# Side-chain swaps in a nanobody against a bacterial MarR family regulator

A tryptophan in a loop was the most distinctive residue of this site on a bacterial MarR family transcriptional regulator. A histidine and a leucine flanked it, while nearby helices supplied lysines and a group of acidic side chains.

Target sequence: MAVKIARIYDAKEEKGVRVLTDRVWPRGVSKEDANLDHWLKEVAPTSDLRKWFNHDPQLFGAFKEKYEKELRENDDQKEAFEELKQIVKESKQDVLLLFAAKDTEHNQAVILKDLLDNQ

Starting nanobody: EVQLVESGGGLVQPGRSLTLSCAASGFTISDKDMGWYRQAPGKQRELVAAIIFGGAYYADSVKGRFTISRDNAKNSIYLQMNSLRPEDTALYYCARIINPFTLRVYVWGQGTQVTVSS

Predicted starting complex, target first:
Amino acid sequence: MAVKIARIYDAKEEKGVRVLTDRVWPRGVSKEDANLDHWLKEVAPTSDLRKWFNHDPQLFGAFKEKYEKELRENDDQKEAFEELKQIVKESKQDVLLLFAAKDTEHNQAVILKDLLDNQ
Amino acid sequence: EVQLVESGGGLVQPGRSLTLSCAASGFTISDKDMGWYRQAPGKQRELVAAIIFGGAYYADSVKGRFTISRDNAKNSIYLQMNSLRPEDTALYYCARIINPFTLRVYVWGQGTQVTVSS
């Protein structure tokens, strides 16, 4: 079983346990088309952190550090991350972490995959 | 500490109305998936109403009679129960839902008893 990441707009045919990791529902995606198994919106960065990051690749290192701190210290995100770990642990299929951001290399799903691979 | 505290339960006659309240502490409810569940004697706990996907959803047995609502200023959700029937007798639980697809609950309240006597 592997943890994979994919942009939700590009992942219609990707198989596995499909988990949306954005706080806000992606624009232009119906519930039926998303075909999600889980939506863990509380695992996402806080709105303040997302706004501060604003998809700036130059801030990604600092964003990662701040986001990992949120996941350890903020009760809502900590509980959602524990739920995500349990989904991965119990899955018999690959787990697909979905995100909406255009930048496929600098987003929260990259960080979540890294944390899950190194647990 | 994250807590949900229900209130407003009691003994009512069939056909009457009752409003349940659930006050949240330790988190802000404004963008959270929330729900009301109930458990009648000898039965499994069942969803009654939920605020998920930005809308209100209801069990068929209560649709048209019950209304779930949210008051962000009071950090509370409510369940307005109209036209109560004896079969609505149950322990009613407020819940925070972590996953709106599975309706998995991550925080339960202690419950408030509603008894509808015929």

All structures and binding outcomes here came from computation, and none was measured. Each mutant carried one swap made on the best design so far and was compared with that design. Numbering runs sequentially along each chain rather than by an antibody scheme.

## N99S

The binder's Asn99, in CDR3, hydrogen-bonded to target His38 and rested against Leu40. With serine there, predicted affinity was far lower. The mutant could not be placed reliably on the target, but serine may have been too short to reach those partners.

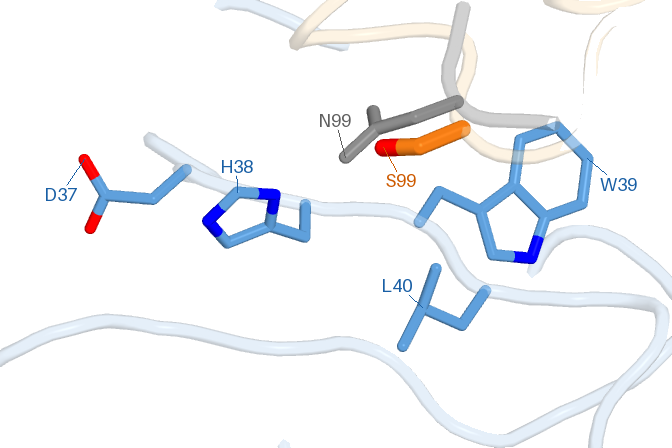
N99S near target Asp37, His38, Trp39 and Leu40, with the old side chain gray, the new one orange and target residues blue. In every panel, a dashed line is a polar contact in that particular model; only those that persist from model to model count as bonds in the text.

## Y106R

Further along CDR3, Tyr106 hydrogen-bonded to target Asp76 and lay against Glu79. Arginine was expected to hurt and was not kept. Its charge looked suitable for these acids, but no dependable binding geometry emerged to explain the result.

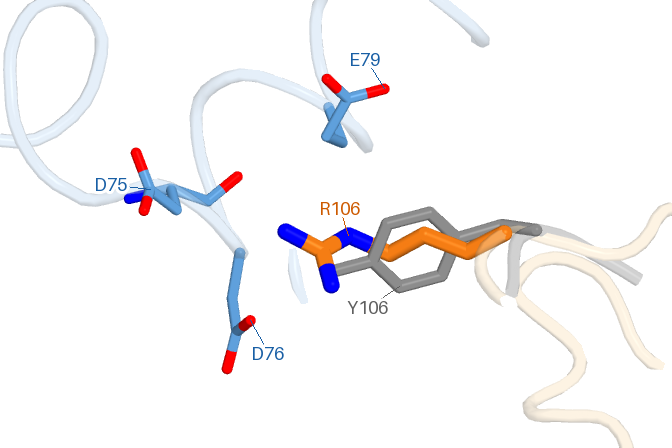
Y106R beside target Asp75, Asp76 and Glu79.

## R96Q

Arg96 in CDR3 formed salt bridges with target Glu42 and Asp76. The glutamine mutant ranked far lower. Its placement was uncertain, though a neutral amide would probably be a poor substitute for a positive charge between carboxylates.

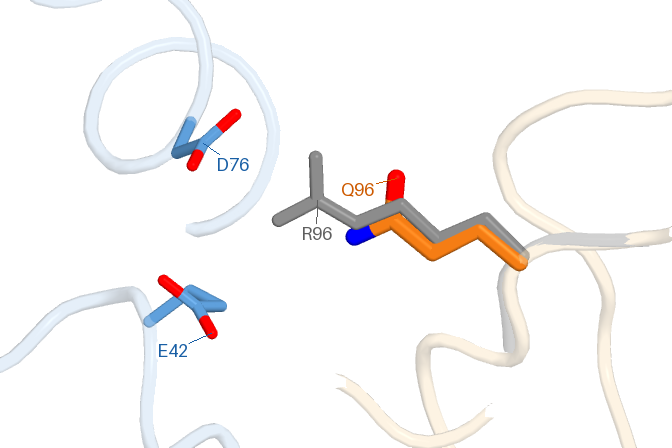
R96Q laid onto the earlier design's pose, with target Glu42 and Asp76.

## F101I

The ring of CDR3's Phe101 touched target Lys31 and the loop from Leu36 through Trp39. Isoleucine was computed to be strongly favorable, and this mutant became the best design so far. Ile101 kept the loop contacts and gave up Lys31, while binder Asp31 lost its backbone hydrogen bond to target Lys41. Lost contacts hardly explain a gain, but a compact, branched hydrophobe may have fitted the loop more comfortably.

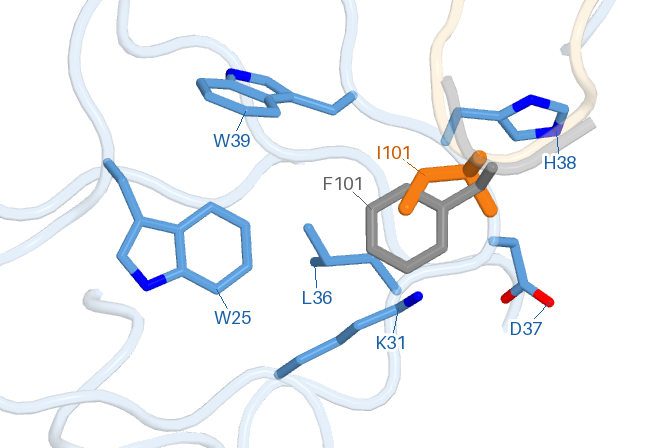
F101I among target Trp25, Lys31 and Leu36 through Trp39.

## I98Q

At this stage, Ile98 in CDR3 leaned on target Glu42. Glutamine gave higher predicted affinity and was carried forward. It only grazed target Trp39, Glu79, Ala80 and Glu83, so no firm new contact accounted for the gain. A polar amide plausibly suited the acidic surroundings better than a hydrocarbon.

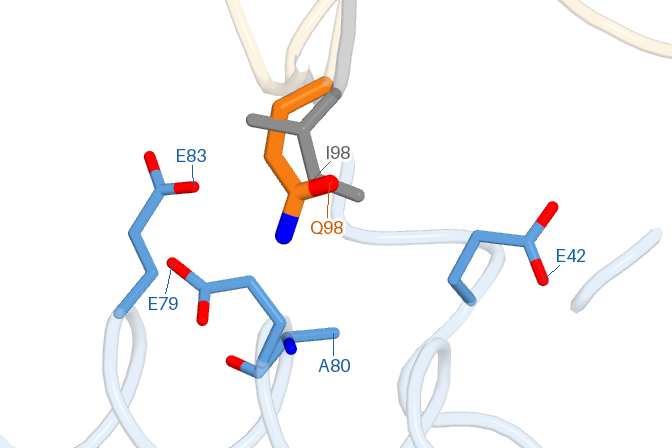
I98Q with target Glu42, Glu79, Ala80 and Glu83.

## F53R

In CDR2, Phe53 nestled against target Trp25, Lys31 and Trp39. Swapping in arginine was expected to hurt badly, so phenylalanine stayed. No trustworthy pose was found. The swap probably sacrificed aromatic packing against the tryptophans and brought a positive charge close to the lysine.

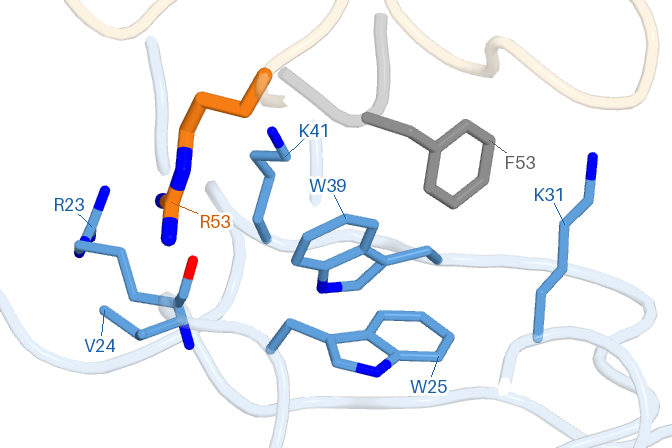
F53R superimposed on the earlier design's pose, near target Trp25, Lys31, Trp39 and Lys41.

## Y106R alongside F101I and I98Q

Binder Tyr106 still hydrogen-bonded to target Asp76 and touched Glu79 when arginine was tried again. This mutant ranked higher and became the best design so far. Arg106 formed a salt bridge with Asp76 and kept the Glu79 contact. Elsewhere, binder Gln98 gained a hydrogen bond to target Glu83, and binder Lys32 traded its salt bridge with target Glu42 for packing.

The same swap had been unfavorable in the starting design. Perhaps the intervening swaps had seated CDR3 so that the charge could be used, which makes a rejected swap worth retesting once its neighbors change.

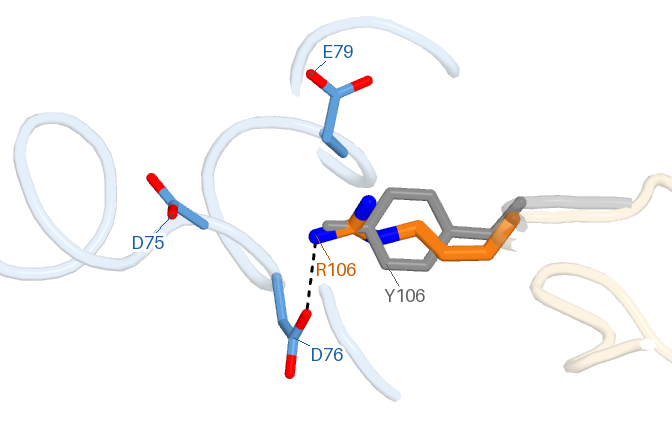
Y106R in the design carrying F101I and I98Q, beside target Asp75, Asp76 and Glu79.

## Y57E

Tyr57 in CDR2 had no persistent contact with the target. Glutamate left predicted affinity about the same and was not adopted. It merely brushed target Lys31, suggesting that this position was too peripheral for a useful charge pair.

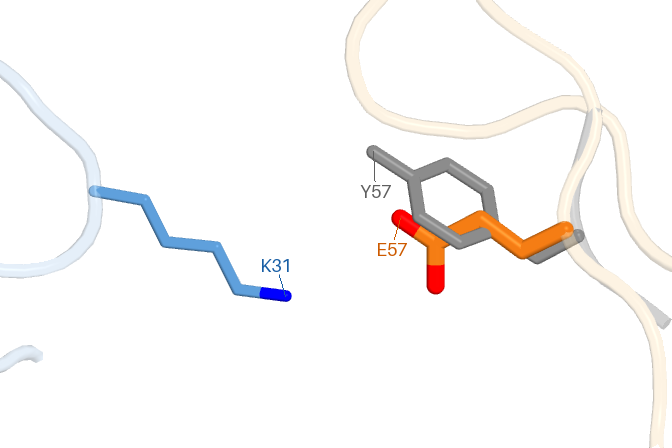
Y57E with target Lys31.

## Q98Y

The binder's Gln98 now lay against target Glu79 and hydrogen-bonded to Glu83. Tyrosine was computed to be highly unfavorable. It hydrogen-bonded to the backbone of target Glu79 and Ala80 and pressed on Ala80 and Glu83, but binder Asn99 lost its hydrogen bond to Glu83, and binder Arg104 its packing there. The bulky ring may have gained contacts at its neighbors' expense.

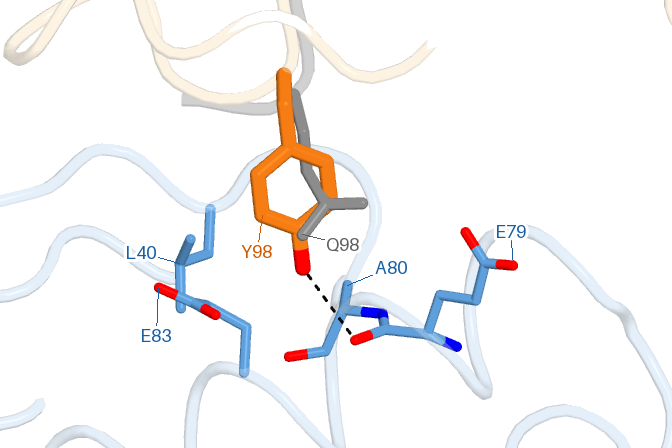
Q98Y among target Leu40, Glu79, Ala80 and Glu83.

## Q98L

Leucine was next to replace Gln98, removing the amide that bonded to target Glu83. Predicted affinity fell sharply. Leu98 touched Glu83, and binder Asn99 again lost its hydrogen bond to that residue. A nonpolar group beside a carboxylate deprived of polar partners was the likely cost.

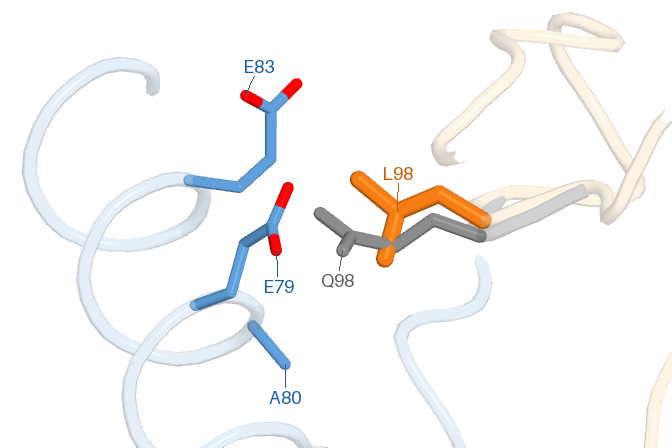
Q98L near target Glu79, Ala80 and Glu83.

## N99D

Binder Asn99 contacted target His38 and Leu40, with hydrogen bonds to His38, Glu83 and the Trp39 backbone. The aspartate mutant ranked about level, so asparagine stayed.

Similar in shape, Asp99 preserved the loop contacts, but it put a negative charge near Glu83, which lost its hydrogen bonds from binder positions 98 and 99. A new salt bridge from binder Arg106 to target Glu42 may have compensated.

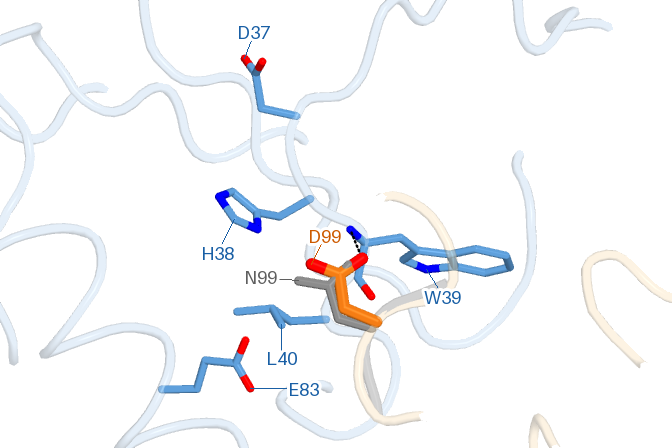
N99D beside target His38, Trp39, Leu40 and Glu83.

## Q98H

Histidine took the place of Gln98, the binder's contact with target Glu79 and Glu83. The mutant ranked far lower. His98 only skimmed target Trp39, although binder Arg106 gained a salt bridge to Glu79. Polarity alone seemed insufficient, and glutamine's slim, flexible shape probably mattered too.

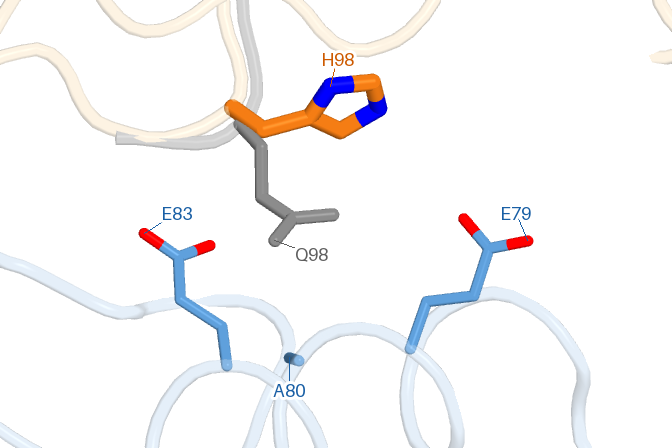
Q98H with target Glu79, Ala80 and Glu83.

## P100L

Pro100 in CDR3 sat against target Trp39. Leucine was computed to be unfavorable, even though it touched both Trp39 and Lys41 and made a backbone-to-backbone hydrogen bond with Trp39. The contacts did not explain the drop, but proline's rigidity may have helped hold CDR3 in shape.

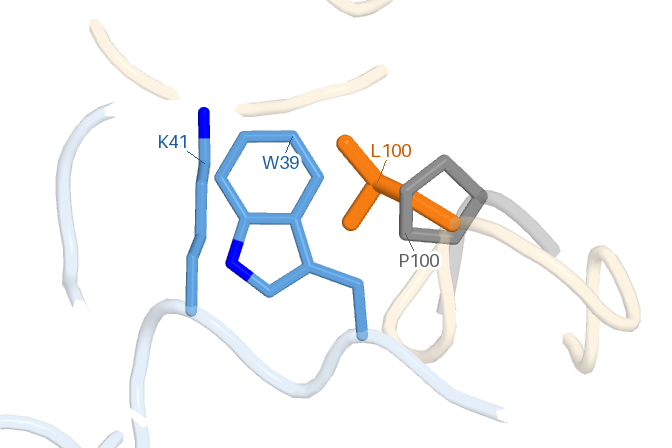
P100L next to target Trp39 and Lys41.

## I101K

The binder's Ile101 covered the target loop from Leu36 through Trp39. Lysine was expected to hurt greatly, and the model gave no reliable bound arrangement. Despite the nearby target Asp37, this spot apparently preferred compact hydrophobic packing to a long, charged chain.

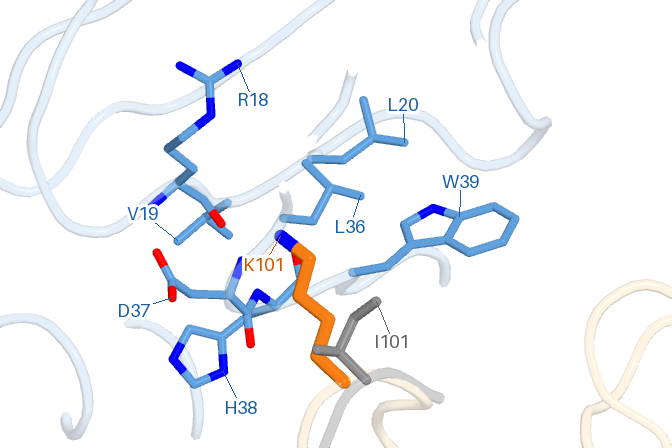
I101K overlaid on the earlier design's pose, with target Leu36, Asp37, His38 and Trp39.

## R96G

Glycine removed the binder side chain that bridged target Glu42 and Asp76. Predicted affinity was much lower. Gly96 made no lasting contact, and although binder Lys32 formed salt bridges with both acids, that did not make up the loss. Together with R96Q, this suggested a need for arginine's charge and reach at this position.

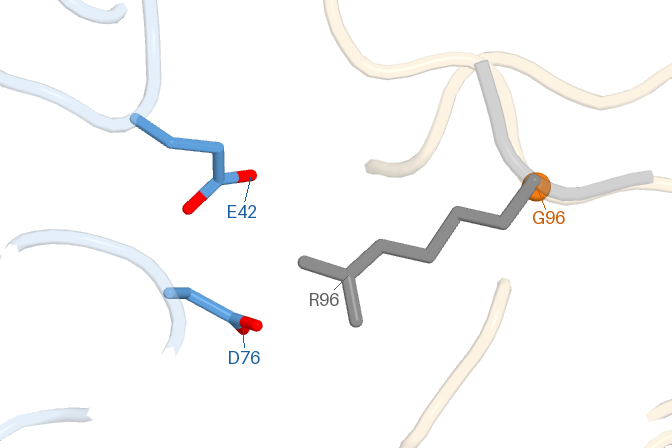
R96G with target Glu42 and Asp76.

## T102K

Thr102 in CDR3 made only glancing contact with target Asp37, His38 and Glu83. The lysine mutant ranked lower. Lys102 settled against His38 without pairing with either acid, so its charge may have lost some hydration for little return.

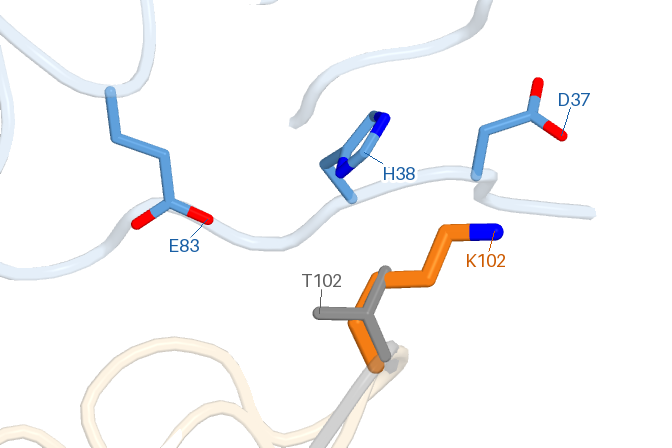
T102K near target Asp37, His38 and Glu83.

## R104H

Arg104 in CDR3 rested on target Glu83. Histidine was computed to be roughly neutral and was not retained. It kept that contact and added a hydrogen bond to Glu83, suggesting that either polar side chain could serve.

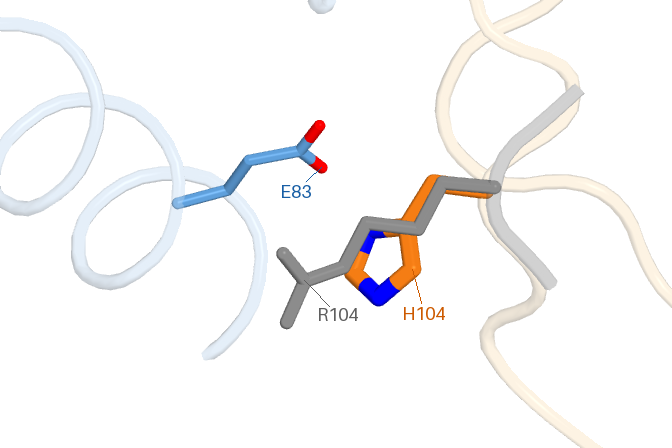
R104H beside target Glu83.

## N99S alongside F101I, I98Q and Y106R

Serine was tried again at binder Asn99, which by now engaged target His38, Trp39, Leu40 and Glu83. Once more, predicted affinity was far lower. Ser99 scarcely reached His38, Trp39 and Glu83. Since aspartate had been tolerated, the length and shape of the polar side chain seemed to be what counted.

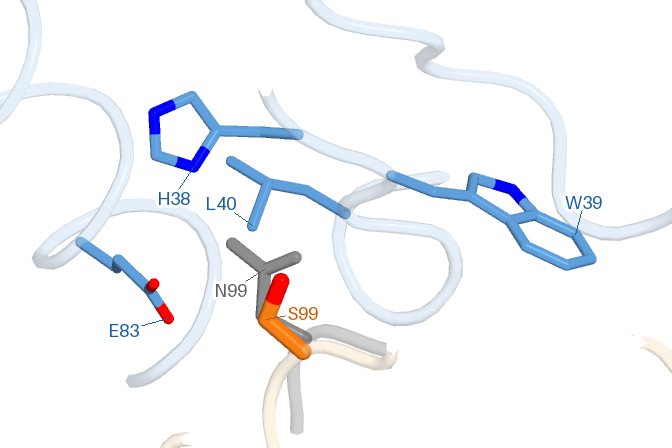
N99S with target His38, Trp39, Leu40 and Glu83.

## D33W

In CDR1, Asp33 formed a salt bridge with target Lys41. Tryptophan was expected to hurt, and aspartate stayed. The indole lay against target Trp39 and Lys41, but the salt bridge was gone, and binder Asn99 and Ile101 lost their contacts with Trp39. The large ring probably competed with CDR3 for that residue.

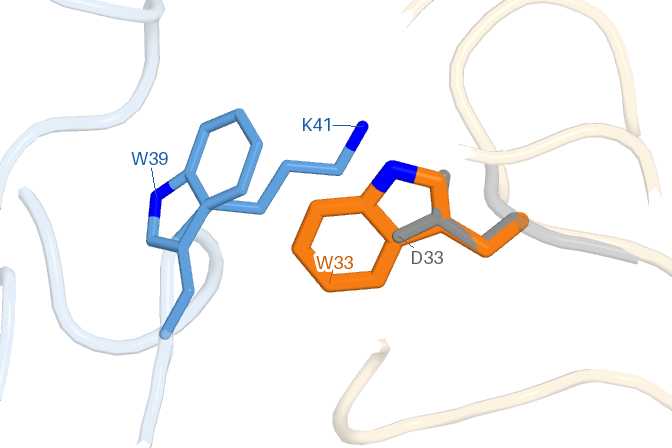
D33W next to target Trp39 and Lys41.

## The final design: I98Q, F101I and Y106R

The best design overall carried I98Q, F101I and Y106R. It ranked far higher than the start, and its interface was predicted with confidence.

Final sequence: EVQLVESGGGLVQPGRSLTLSCAASGFTISDKDMGWYRQAPGKQRELVAAIIFGGAYYADSVKGRFTISRDNAKNSIYLQMNSLRPEDTALYYCARIQNPITLRVRVWGQGTQVTVSS

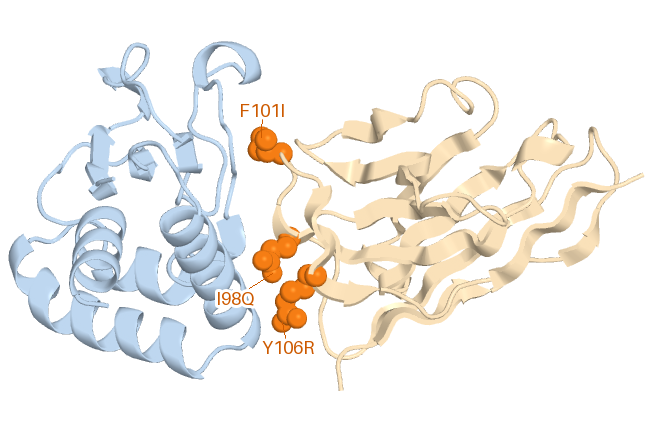
The whole final complex, with the target pale blue, the binder pale orange and the side chains changed by I98Q, F101I and Y106R as orange spheres.

Around the target's Trp39 loop, the predictions favored nonpolar binder residues of particular shapes: aromatic Phe53, rigid Pro100 and branched Ile101. Position 99 called for asparagine or the similarly shaped aspartate to reach target His38 and the Trp39 backbone.

Facing the target's Glu42, Asp76, Glu79 and Glu83, they favored positive or polar partners: Arg96, Gln98 and, with the other two swaps present, Arg106. Binder position 104 accepted arginine or histidine, and acidic Asp33 complemented target Lys41.

The predictions argued against positive charge at binder positions 53, 101 and 102, shorter side chains at 96 and 99, rings or hydrophobes at 98, and extra bulk at 33 or 100, even when it added contacts.